Scientist: The Gammaproteobacterial fimbrial assembly protein, or one domain of it, poses a mixed chemical problem. Its strand residues L119, I121 and V123 are greasy, yet R124, R126 and K128 beside them carry positive charge. The strand's backbone also needs hydrogen-bonding partners, and loops carrying R27, F169 and E180 lie nearby. How should a 63-residue minibinder answer all that?
Target: MRTLFTTLLAFTFMDPVLAGVEVGGTRLIYDAGRRESSLPLKNPEKDVAYLIQSWLDQGEDETSSAIPFIVTPPLFRLDPGQENLLRVVNTGEVPQDRESLYWLNVKSIAATHDQPNQLQISVRTRIKMIYRPISLRASAAEAYRQLTVTRTGDRLTFTNPTPHFISFFDVYLDGQAQAEPAMVAPFGTFSLKVPPNSPGRVSWRAINDYGGRTEEVCR
Starting binder: SVDSLVRELKVGNNKITVSVRLAKDGKGRLIADVTIIADDTVDLKKETEDHVKEVVEEFLALQ

Modelled complex:
Amino acid sequence: MRTLFTTLLAFTFMDPVLAGVEVGGTRLIYDAGRRESSLPLKNPEKDVAYLIQSWLDQGEDETSSAIPFIVTPPLFRLDPGQENLLRVVNTGEVPQDRESLYWLNVKSIAATHDQPNQLQISVRTRIKMIYRPISLRASAAEAYRQLTVTRTGDRLTFTNPTPHFISFFDVYLDGQAQAEPAMVAPFGTFSLKVPPNSPGRVSWRAINDYGGRTEEVCR
Amino acid sequence: SVDSLVRELKVGNNKITVSVRLAKDGKGRLIADVTIIADDTVDLKKETEDHVKEVVEEFLALQ
Repeated sequence: MRTLFTTLLAFTFMDPVLAGVEVGGTRLIYDAGRRESSLPLKNPEKDVAYLIQSWLDQGEDETSSAIPFIVTPPLFRLDPGQENLLRVVNTGEVPQDRESLYWLNVKSIAATHDQPNQLQISVRTRIKMIYRPISLRASAAEAYRQLTVTRTGDRLTFTNPTPHFISFFDVYLDGQAQAEPAMVAPFGTFSLKVPPNSPGRVSWRAINDYGGRTEEVCR
Repeated sequence: SVDSLVRELKVGNNKITVSVRLAKDGKGRLIADVTIIADDTVDLKKETEDHVKEVVEEFLALQ
């Protein structure tokens, strides 16, 4: 019904959605040598409280099998100016010969969402959580250098011989930046389609544990 | 009508994915359920606000 849709549109769009809660990291490295890992949250707003939900999953919207971690607190109120910590605790077996990837979700809903004539907006932020076995701690920072690159016809293939996830900050072929951010799983591959017969110097930088970029590797 | 809208947006050297769908809250009211996925280095607060608004407005116009 056109009239109902027009009325809904006039009532339902309000001030833009804000990620008003500050999430204190762009990724979480779960160090297996610790009992837990933590992620700080801060509400920088002066007069808005948020309801916060947090949880882990193994990939977007997949039905979870047994995820060997818990996130606490899973639901709480974050008042103006308040800070809190999300804690992730290992509860089960995780492979010790390679890194494992999970996604930490932080969903925030403004506590004033009960306004009768406003569209309510919830915001869910997803960040990577990488479980790192103790034995792999020392090799993690330089693993990005160990990618190998091969070229076959119209494809450029990166091979990751390491037990670490490697996330690209950027990739260049003949000085041309590649558009897609990508991640190479432990012992996995990632391929790009490239023009045939490019003479092709390849370089890349990775994203480090702190969300920054590494030095460039050239091949 | 459209069940959801997904847009990939470039912010600086990074990429964000904004997904919007209609959902109902526990009281049965209609809400816009927004999901933001970003590269590890994106500041999600300031740089994403206008993009999210645009995607939500586009989604509502398709209803």

Colleague: In the starting model, binder strand 3 pairs with the target strand through backbone hydrogen bonds, while binder helix 1 lies over greasy residues such as target L9 and F13. Nothing here has been tested at the bench: the structures and the rankings both come from computation.

Scientist: Take E57->S first, on helix 1 of the binder. What happens?

Colleague: Predicted affinity is essentially unchanged, so the baseline stays. Binder E57 rests against target F13, and S57 has no lasting contact. Probably little is lost because an aromatic ring offers an acid no opposite charge. Elsewhere, binder K45 swaps its salt bridge from target E45 to target E22.

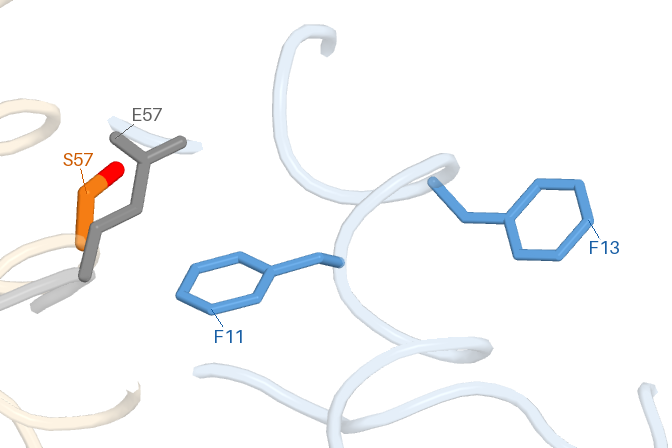
E57->S in close-up, with the old side chain in gray, the new one in orange and target residues F11 and F13 in blue. Throughout, dashed lines are the polar contacts of just the one model drawn; the text goes by what most predictions agree on, which may be fewer bonds.

Scientist: Next, A32->S on strand 3 together with L60->M on helix 1?

Colleague: The pair ranks level with the baseline in silico, which is kept. Binder A32 touches target L119 and pairs with Q120 through its backbone; S32 keeps only the pairing. M60 stays against target L9, as L60 does. The pose shifts, and binder L44 leaves T125. The pairing may matter more than the small methyl contact, but two substitutions at once cannot prove it.

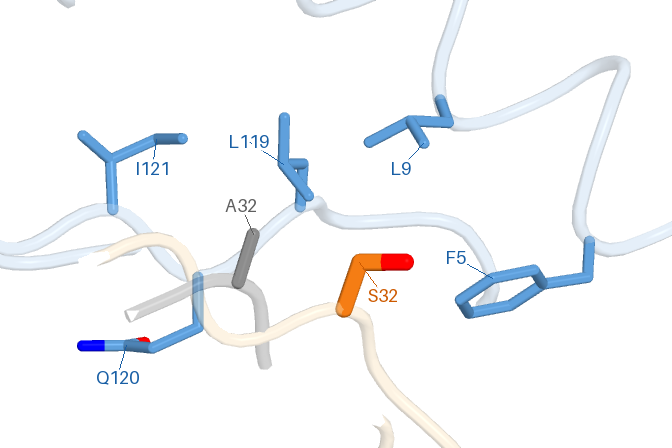
A32->S in close-up, with target residues F5, L9, L119, Q120 and I121.

Scientist: And L60->M alone?

Colleague: The modelled interface neither improves nor deteriorates overall, and the baseline stands. M60 moves from target L9 to target L119. Binder V52 gains contact with L18 while L44 loses T125. Leucine and methionine are both greasy and similar in size, which plausibly explains the tie.

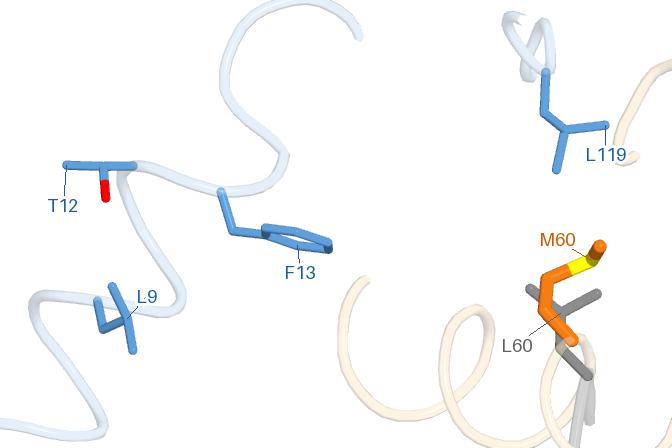
L60->M in close-up, with target residues L9, T12, F13 and L119.

Scientist: Now G12->S in a loop, with T48->V on helix 1.

Colleague: This pair is predicted to stabilize the complex strongly, and it becomes the baseline. Yet neither position touches the target before or after. The pose shifts: binder K15 now packs on F169 and its side chain hydrogen-bonds to that residue's backbone, while binder L30 reaches L119. Salt bridges from binder K27 to D114 and from D40 to R27 disappear. The contacts don't show which substitution is responsible, or why.

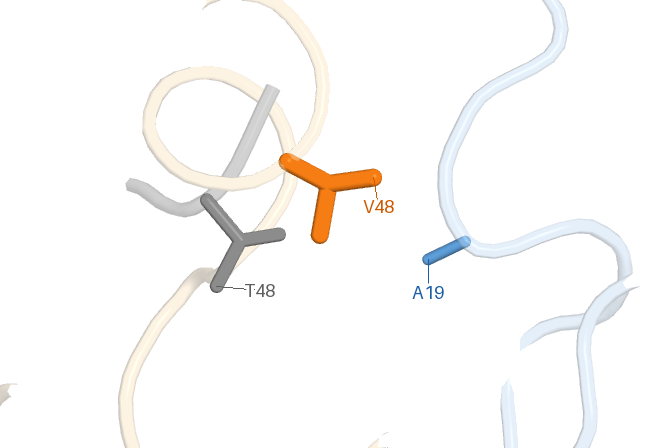
T48->V in close-up, with target residue A19.

Scientist: With S12 and V48 in place, what does K15->F do on strand 2?

Colleague: It is predicted to destabilize the complex severely, so the baseline stays. K15 packs on target F169 and I207 and bonds to the F169 backbone. F15 still packs on F169 but loses I207 and that hydrogen bond. The pose shifts too. A bulky, rigid ring may simply suit this spot poorly, even beside another aromatic.

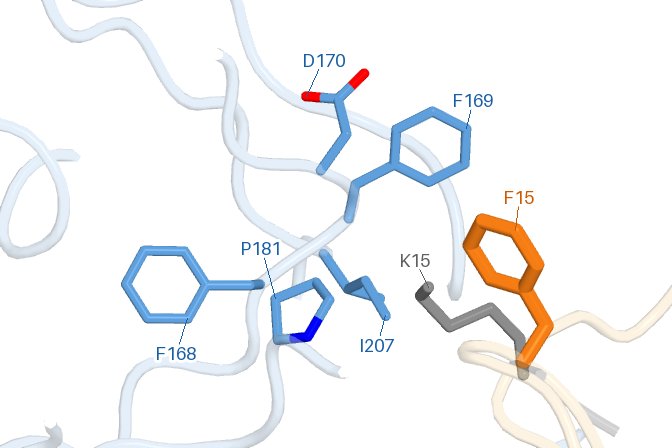
K15->F in close-up, with target residues F168, F169, D170, P181 and I207.

Scientist: Suppose the same lysine becomes small instead: K15->S?

Colleague: Expected affinity holds steady, and K15 remains in the baseline. S15 only grazes target F169 and I207, and the lysine's hydrogen bond is gone. So that bond cannot be essential, and its loss alone is a weak explanation for the phenylalanine result. Backbone bonds from binder D39 to T26 and between binder T41 and G211 appear, and may compensate.

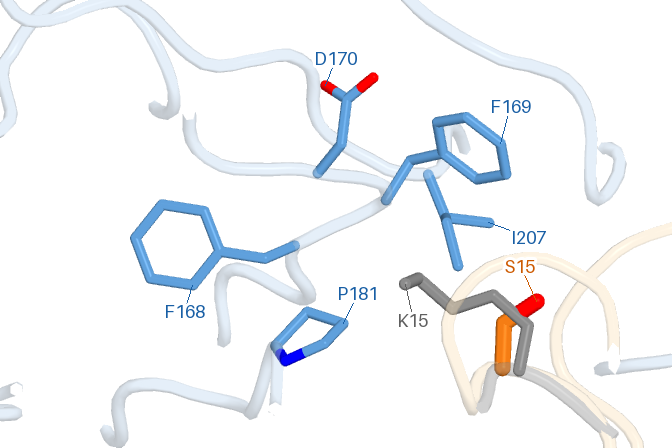
K15->S in close-up, with target residues F168, F169, D170, P181 and I207.

Scientist: What about keeping the positive charge with K15->R, alongside N13->H in the neighboring loop?

Colleague: The double substitution underperforms badly in silico and is not carried forward. R15 hydrogen-bonds to the backbone of target P181 instead of F169 and gives up the packing there. N13 lightly touches F169, D170, Q178 and P181; H13 keeps only a light touch on F169. Positive charge at 15 is evidently not enough by itself, but the blame can't be divided between the two.

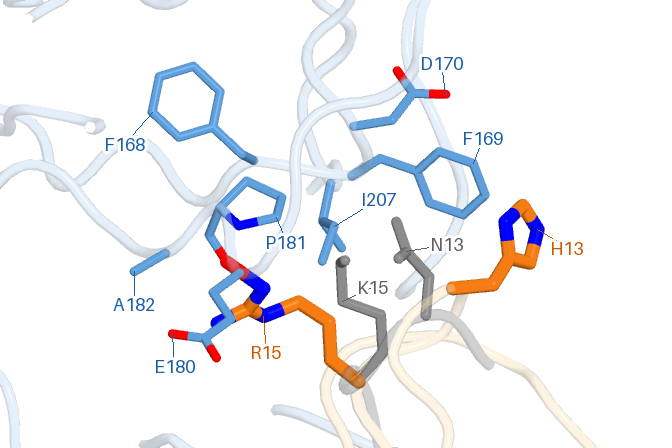
K15->R and N13->H in close-up, with target residues F168, F169, D170, E180, P181, A182 and I207.

Scientist: D33->E on strand 3 keeps the acid and lengthens it. The effect?

Colleague: It ranks lower in the predictions, and the baseline is unchanged. D33 hydrogen-bonds to target S122, whereas E33 forms a salt bridge with target K107. As the pose shifts, binder V34 and I36 both lose their packing on V123. The longer acid probably overreaches the serine, and the new salt bridge doesn't make up for the disturbance.

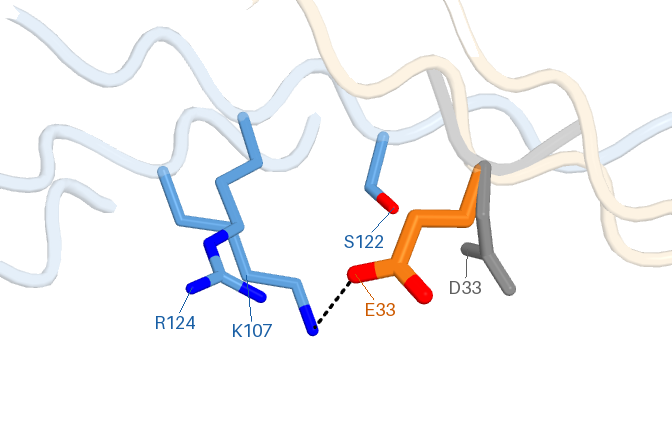
D33->E in close-up, with target residues K107, S122 and R124.

Scientist: Further along strand 3, A38->R?

Colleague: The modelled interface improves, and R38 joins the baseline. Both residues pair through the backbone with target R126, but R38 also packs on T125 and I127, which A38 doesn't reach. The likely benefit is the arginine's length, which covers more surface even though the target is itself positively charged here.

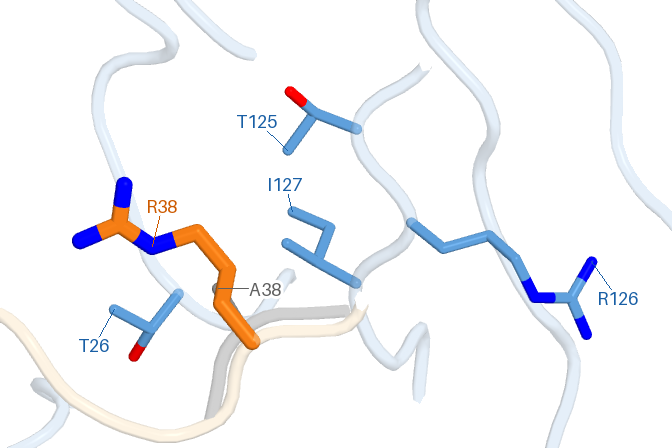
A38->R in close-up, with target residues T26, T125, R126 and I127.

Scientist: Now that R38 is in, V42->E in the loop after strand 3?

Colleague: It is expected to reduce affinity, so V42 stays. Neither side chain contacts the target. Binder N13 gains a side-chain hydrogen bond to the F169 backbone, and R38 trades I127 for T26. Those changes don't account for the drop.

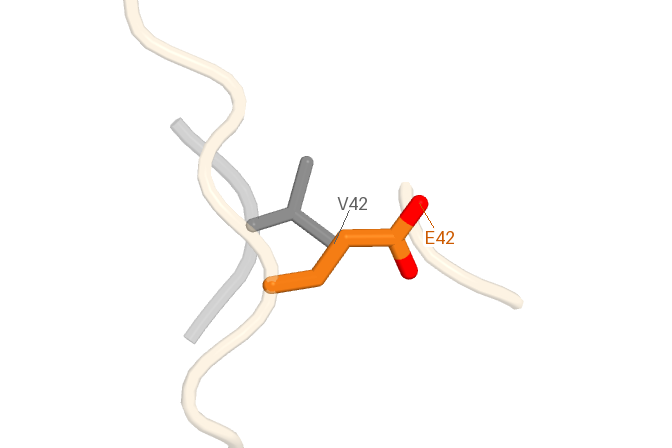
V42->E in close-up, where no target residue is close enough to be drawn.

Scientist: And D39->E in that loop, with V52->L on helix 1?

Colleague: The predictions separate this pair from the baseline by next to nothing, so the baseline stands. E39 keeps D39's salt bridges with target R27 and K128 and its packing on K128 and I207, but loses a backbone hydrogen bond to R27. L52 packs on target I121, which V52 only brushes. Keeping the negative charge near two positive residues probably helps hold the ranking.

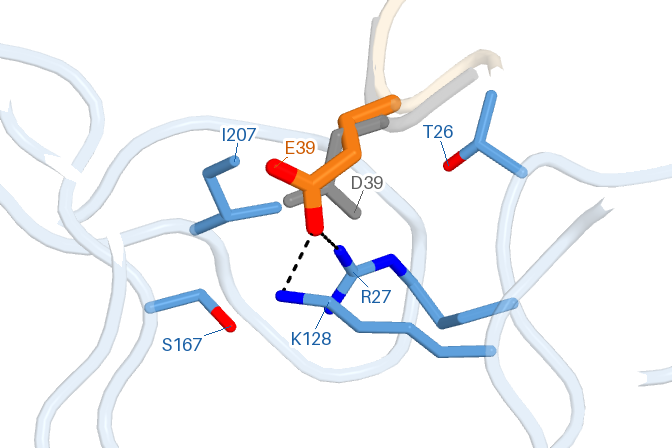
D39->E in close-up, with target residues T26, R27, K128, S167 and I207.

Scientist: Two neighbors on strand 3 next: I37->E and R38->Y.

Colleague: Together they are predicted to destabilize the complex greatly, and the baseline is retained. E37 keeps I37's contacts with target W103 and R126 and even adds a salt bridge to R126. Y38 keeps the backbone pairing with R126 but packs on T26 instead of T125 and I127. A charge placed against W103 may be costly, as may losing the arginine's packing; the trial can't tell them apart.

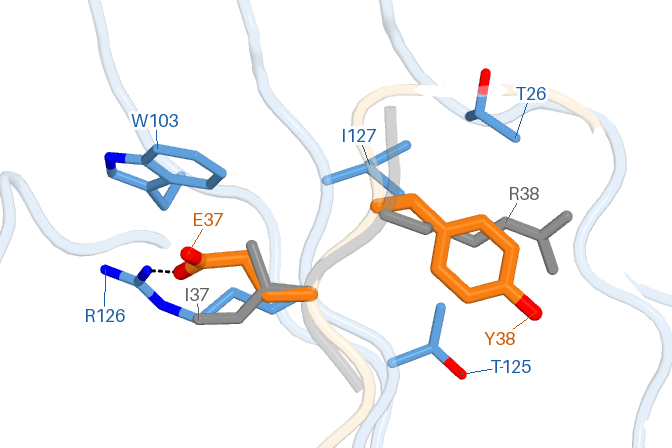
I37->E and R38->Y in close-up, with target residues T26, W103, T125, R126 and I127.

Scientist: N14 on strand 2 lies against target E180. Does N14->K find a salt bridge there?

Colleague: No, and the design ranks far lower in silico, so N14 remains. K14 has no lasting contact with the target, despite the acid nearby. Binder D39 and T41 gain backbone bonds to T26 and G211, while R38 leaves I127. Losing one contact with E180 seems too little to explain so large a fall.

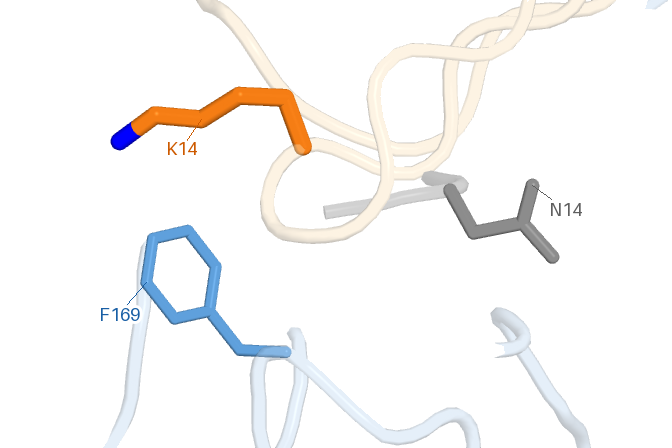
N14->K in close-up, with the old binder laid onto the new pose and target residue F169 drawn.

Scientist: T17->I, also on strand 2?

Colleague: Predicted binding barely responds, and the baseline stays. Neither T17 nor I17 touches the target, so the added grease has nothing on the target to cover.

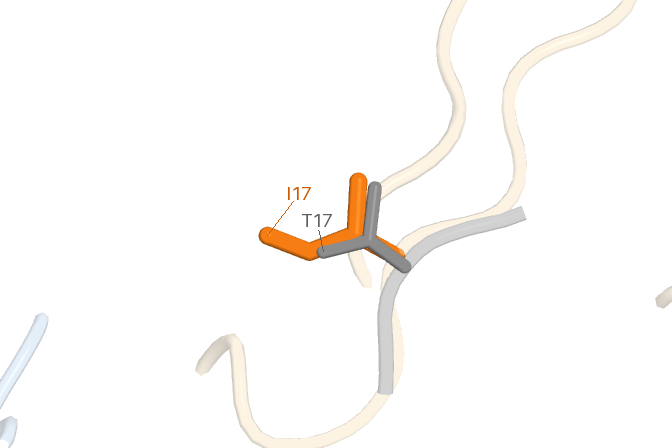
T17->I in close-up, where no target residue is close enough to be drawn.

Scientist: Then L22->P on the same strand. Proline is an unusual choice there.

Colleague: It outperforms the baseline in silico and replaces it. L22 only brushes target L119, and P22 touches nothing. The pose shifts, however: binder N13 now packs on F169 and I207, and its side chain bonds to the F169 backbone. K15 gives up its own hold on F169, and N14 leaves E180, so that N14 contact isn't indispensable. The benefit seems indirect, perhaps through the binder's own shape.

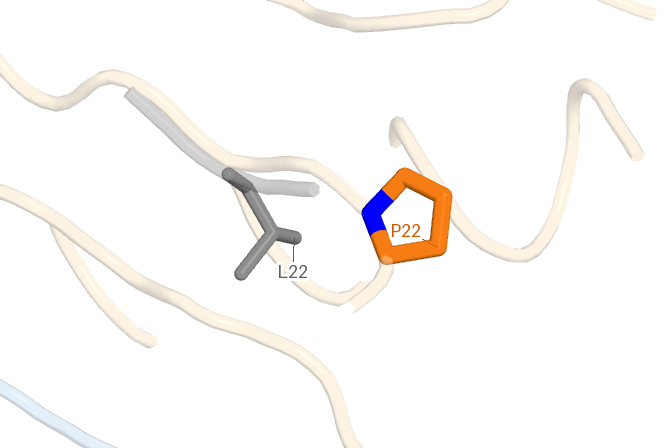
L22->P in close-up, with the old binder laid onto the new pose and no target residue close enough to be drawn.

Scientist: On this P22 baseline, does D40->Q in the loop matter?

Colleague: Hardly: it ranks alongside the baseline, which is kept. D40 and Q40 both pack on target F169. R38 gains side-chain hydrogen bonds to the backbones of V23 and G25, with no clear predicted benefit. D40 has no positive partner in this baseline, so removing its charge probably costs little.

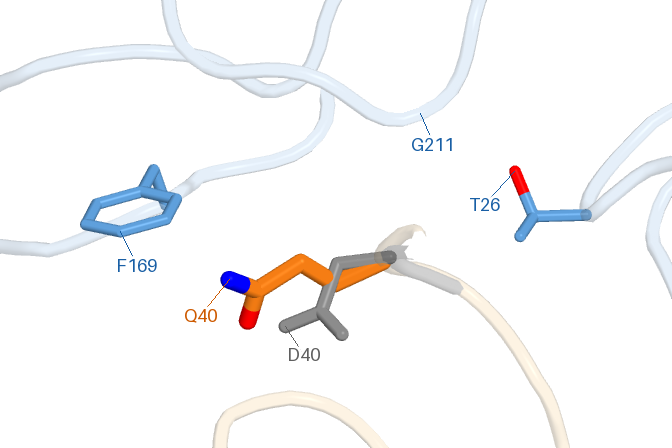
D40->Q in close-up, with target residues T26, F169 and G211.

Scientist: And L30->E, near the start of strand 3?

Colleague: The modelled interface deteriorates sharply, so L30 stays. L30 pairs through its backbone with target Q118 and Q120; E30 merely grazes Q118, L119 and Q120. The pose shifts, and N13 loses its bond to F169. An acid beside greasy L119 is probably unwelcome.

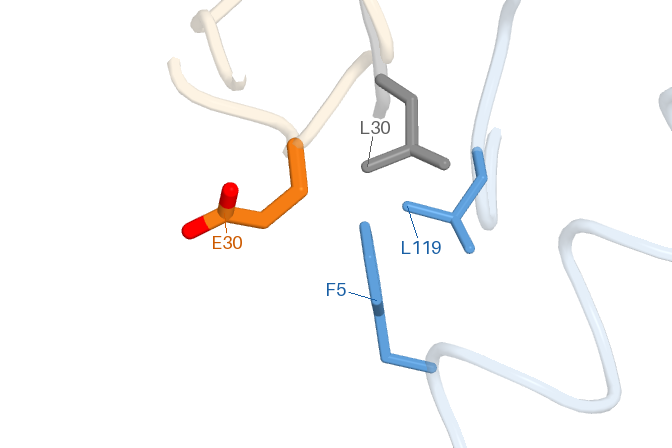
L30->E in close-up, with the old binder laid onto the new pose and target residues F5 and L119.

Scientist: Which design leads overall?

Colleague: The one carrying S12, V48, R38 and P22. It is predicted to be far better than the start, with a confidently modelled interface.
Final binder: SVDSLVRELKVSNNKITVSVRPAKDGKGRLIADVTIIRDDTVDLKKEVEDHVKEVVEEFLALQ

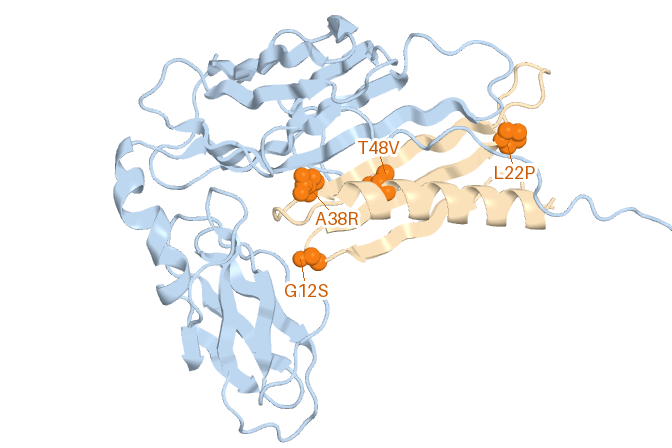
The whole final complex, with the target in pale blue, the binder in pale orange and the side chains that differ from the start as orange spheres.

Scientist: So what does this target want from a binder?

Colleague: The predictions favor a strand that pairs its backbone with target residues 118 to 126; binder positions 30 to 38 do that work. Position 30 should stay greasy, not acidic. Position 33 wants a short acid for S122. V34 and I36 cover V123, though neither was varied. At 37, greasy isoleucine suits W103 and R126; glutamate is suspect, but was tried only alongside R38->Y. Position 38 favors long arginine over alanine.

In the loops, an acid at 39 answers R27 and K128, while 40 accepts D or Q. N13 can hold F169, and histidine there is doubtful because it came with K15->R. Position 15 tolerates lysine or serine but not phenylalanine. Avoid lysine at 14 and glutamate at 42, even though the contacts don't explain why. The helix is more forgiving at 57 and 60. The gains from S12 with V48, and from P22, are a reminder that residues off the interface can still change the predicted fit.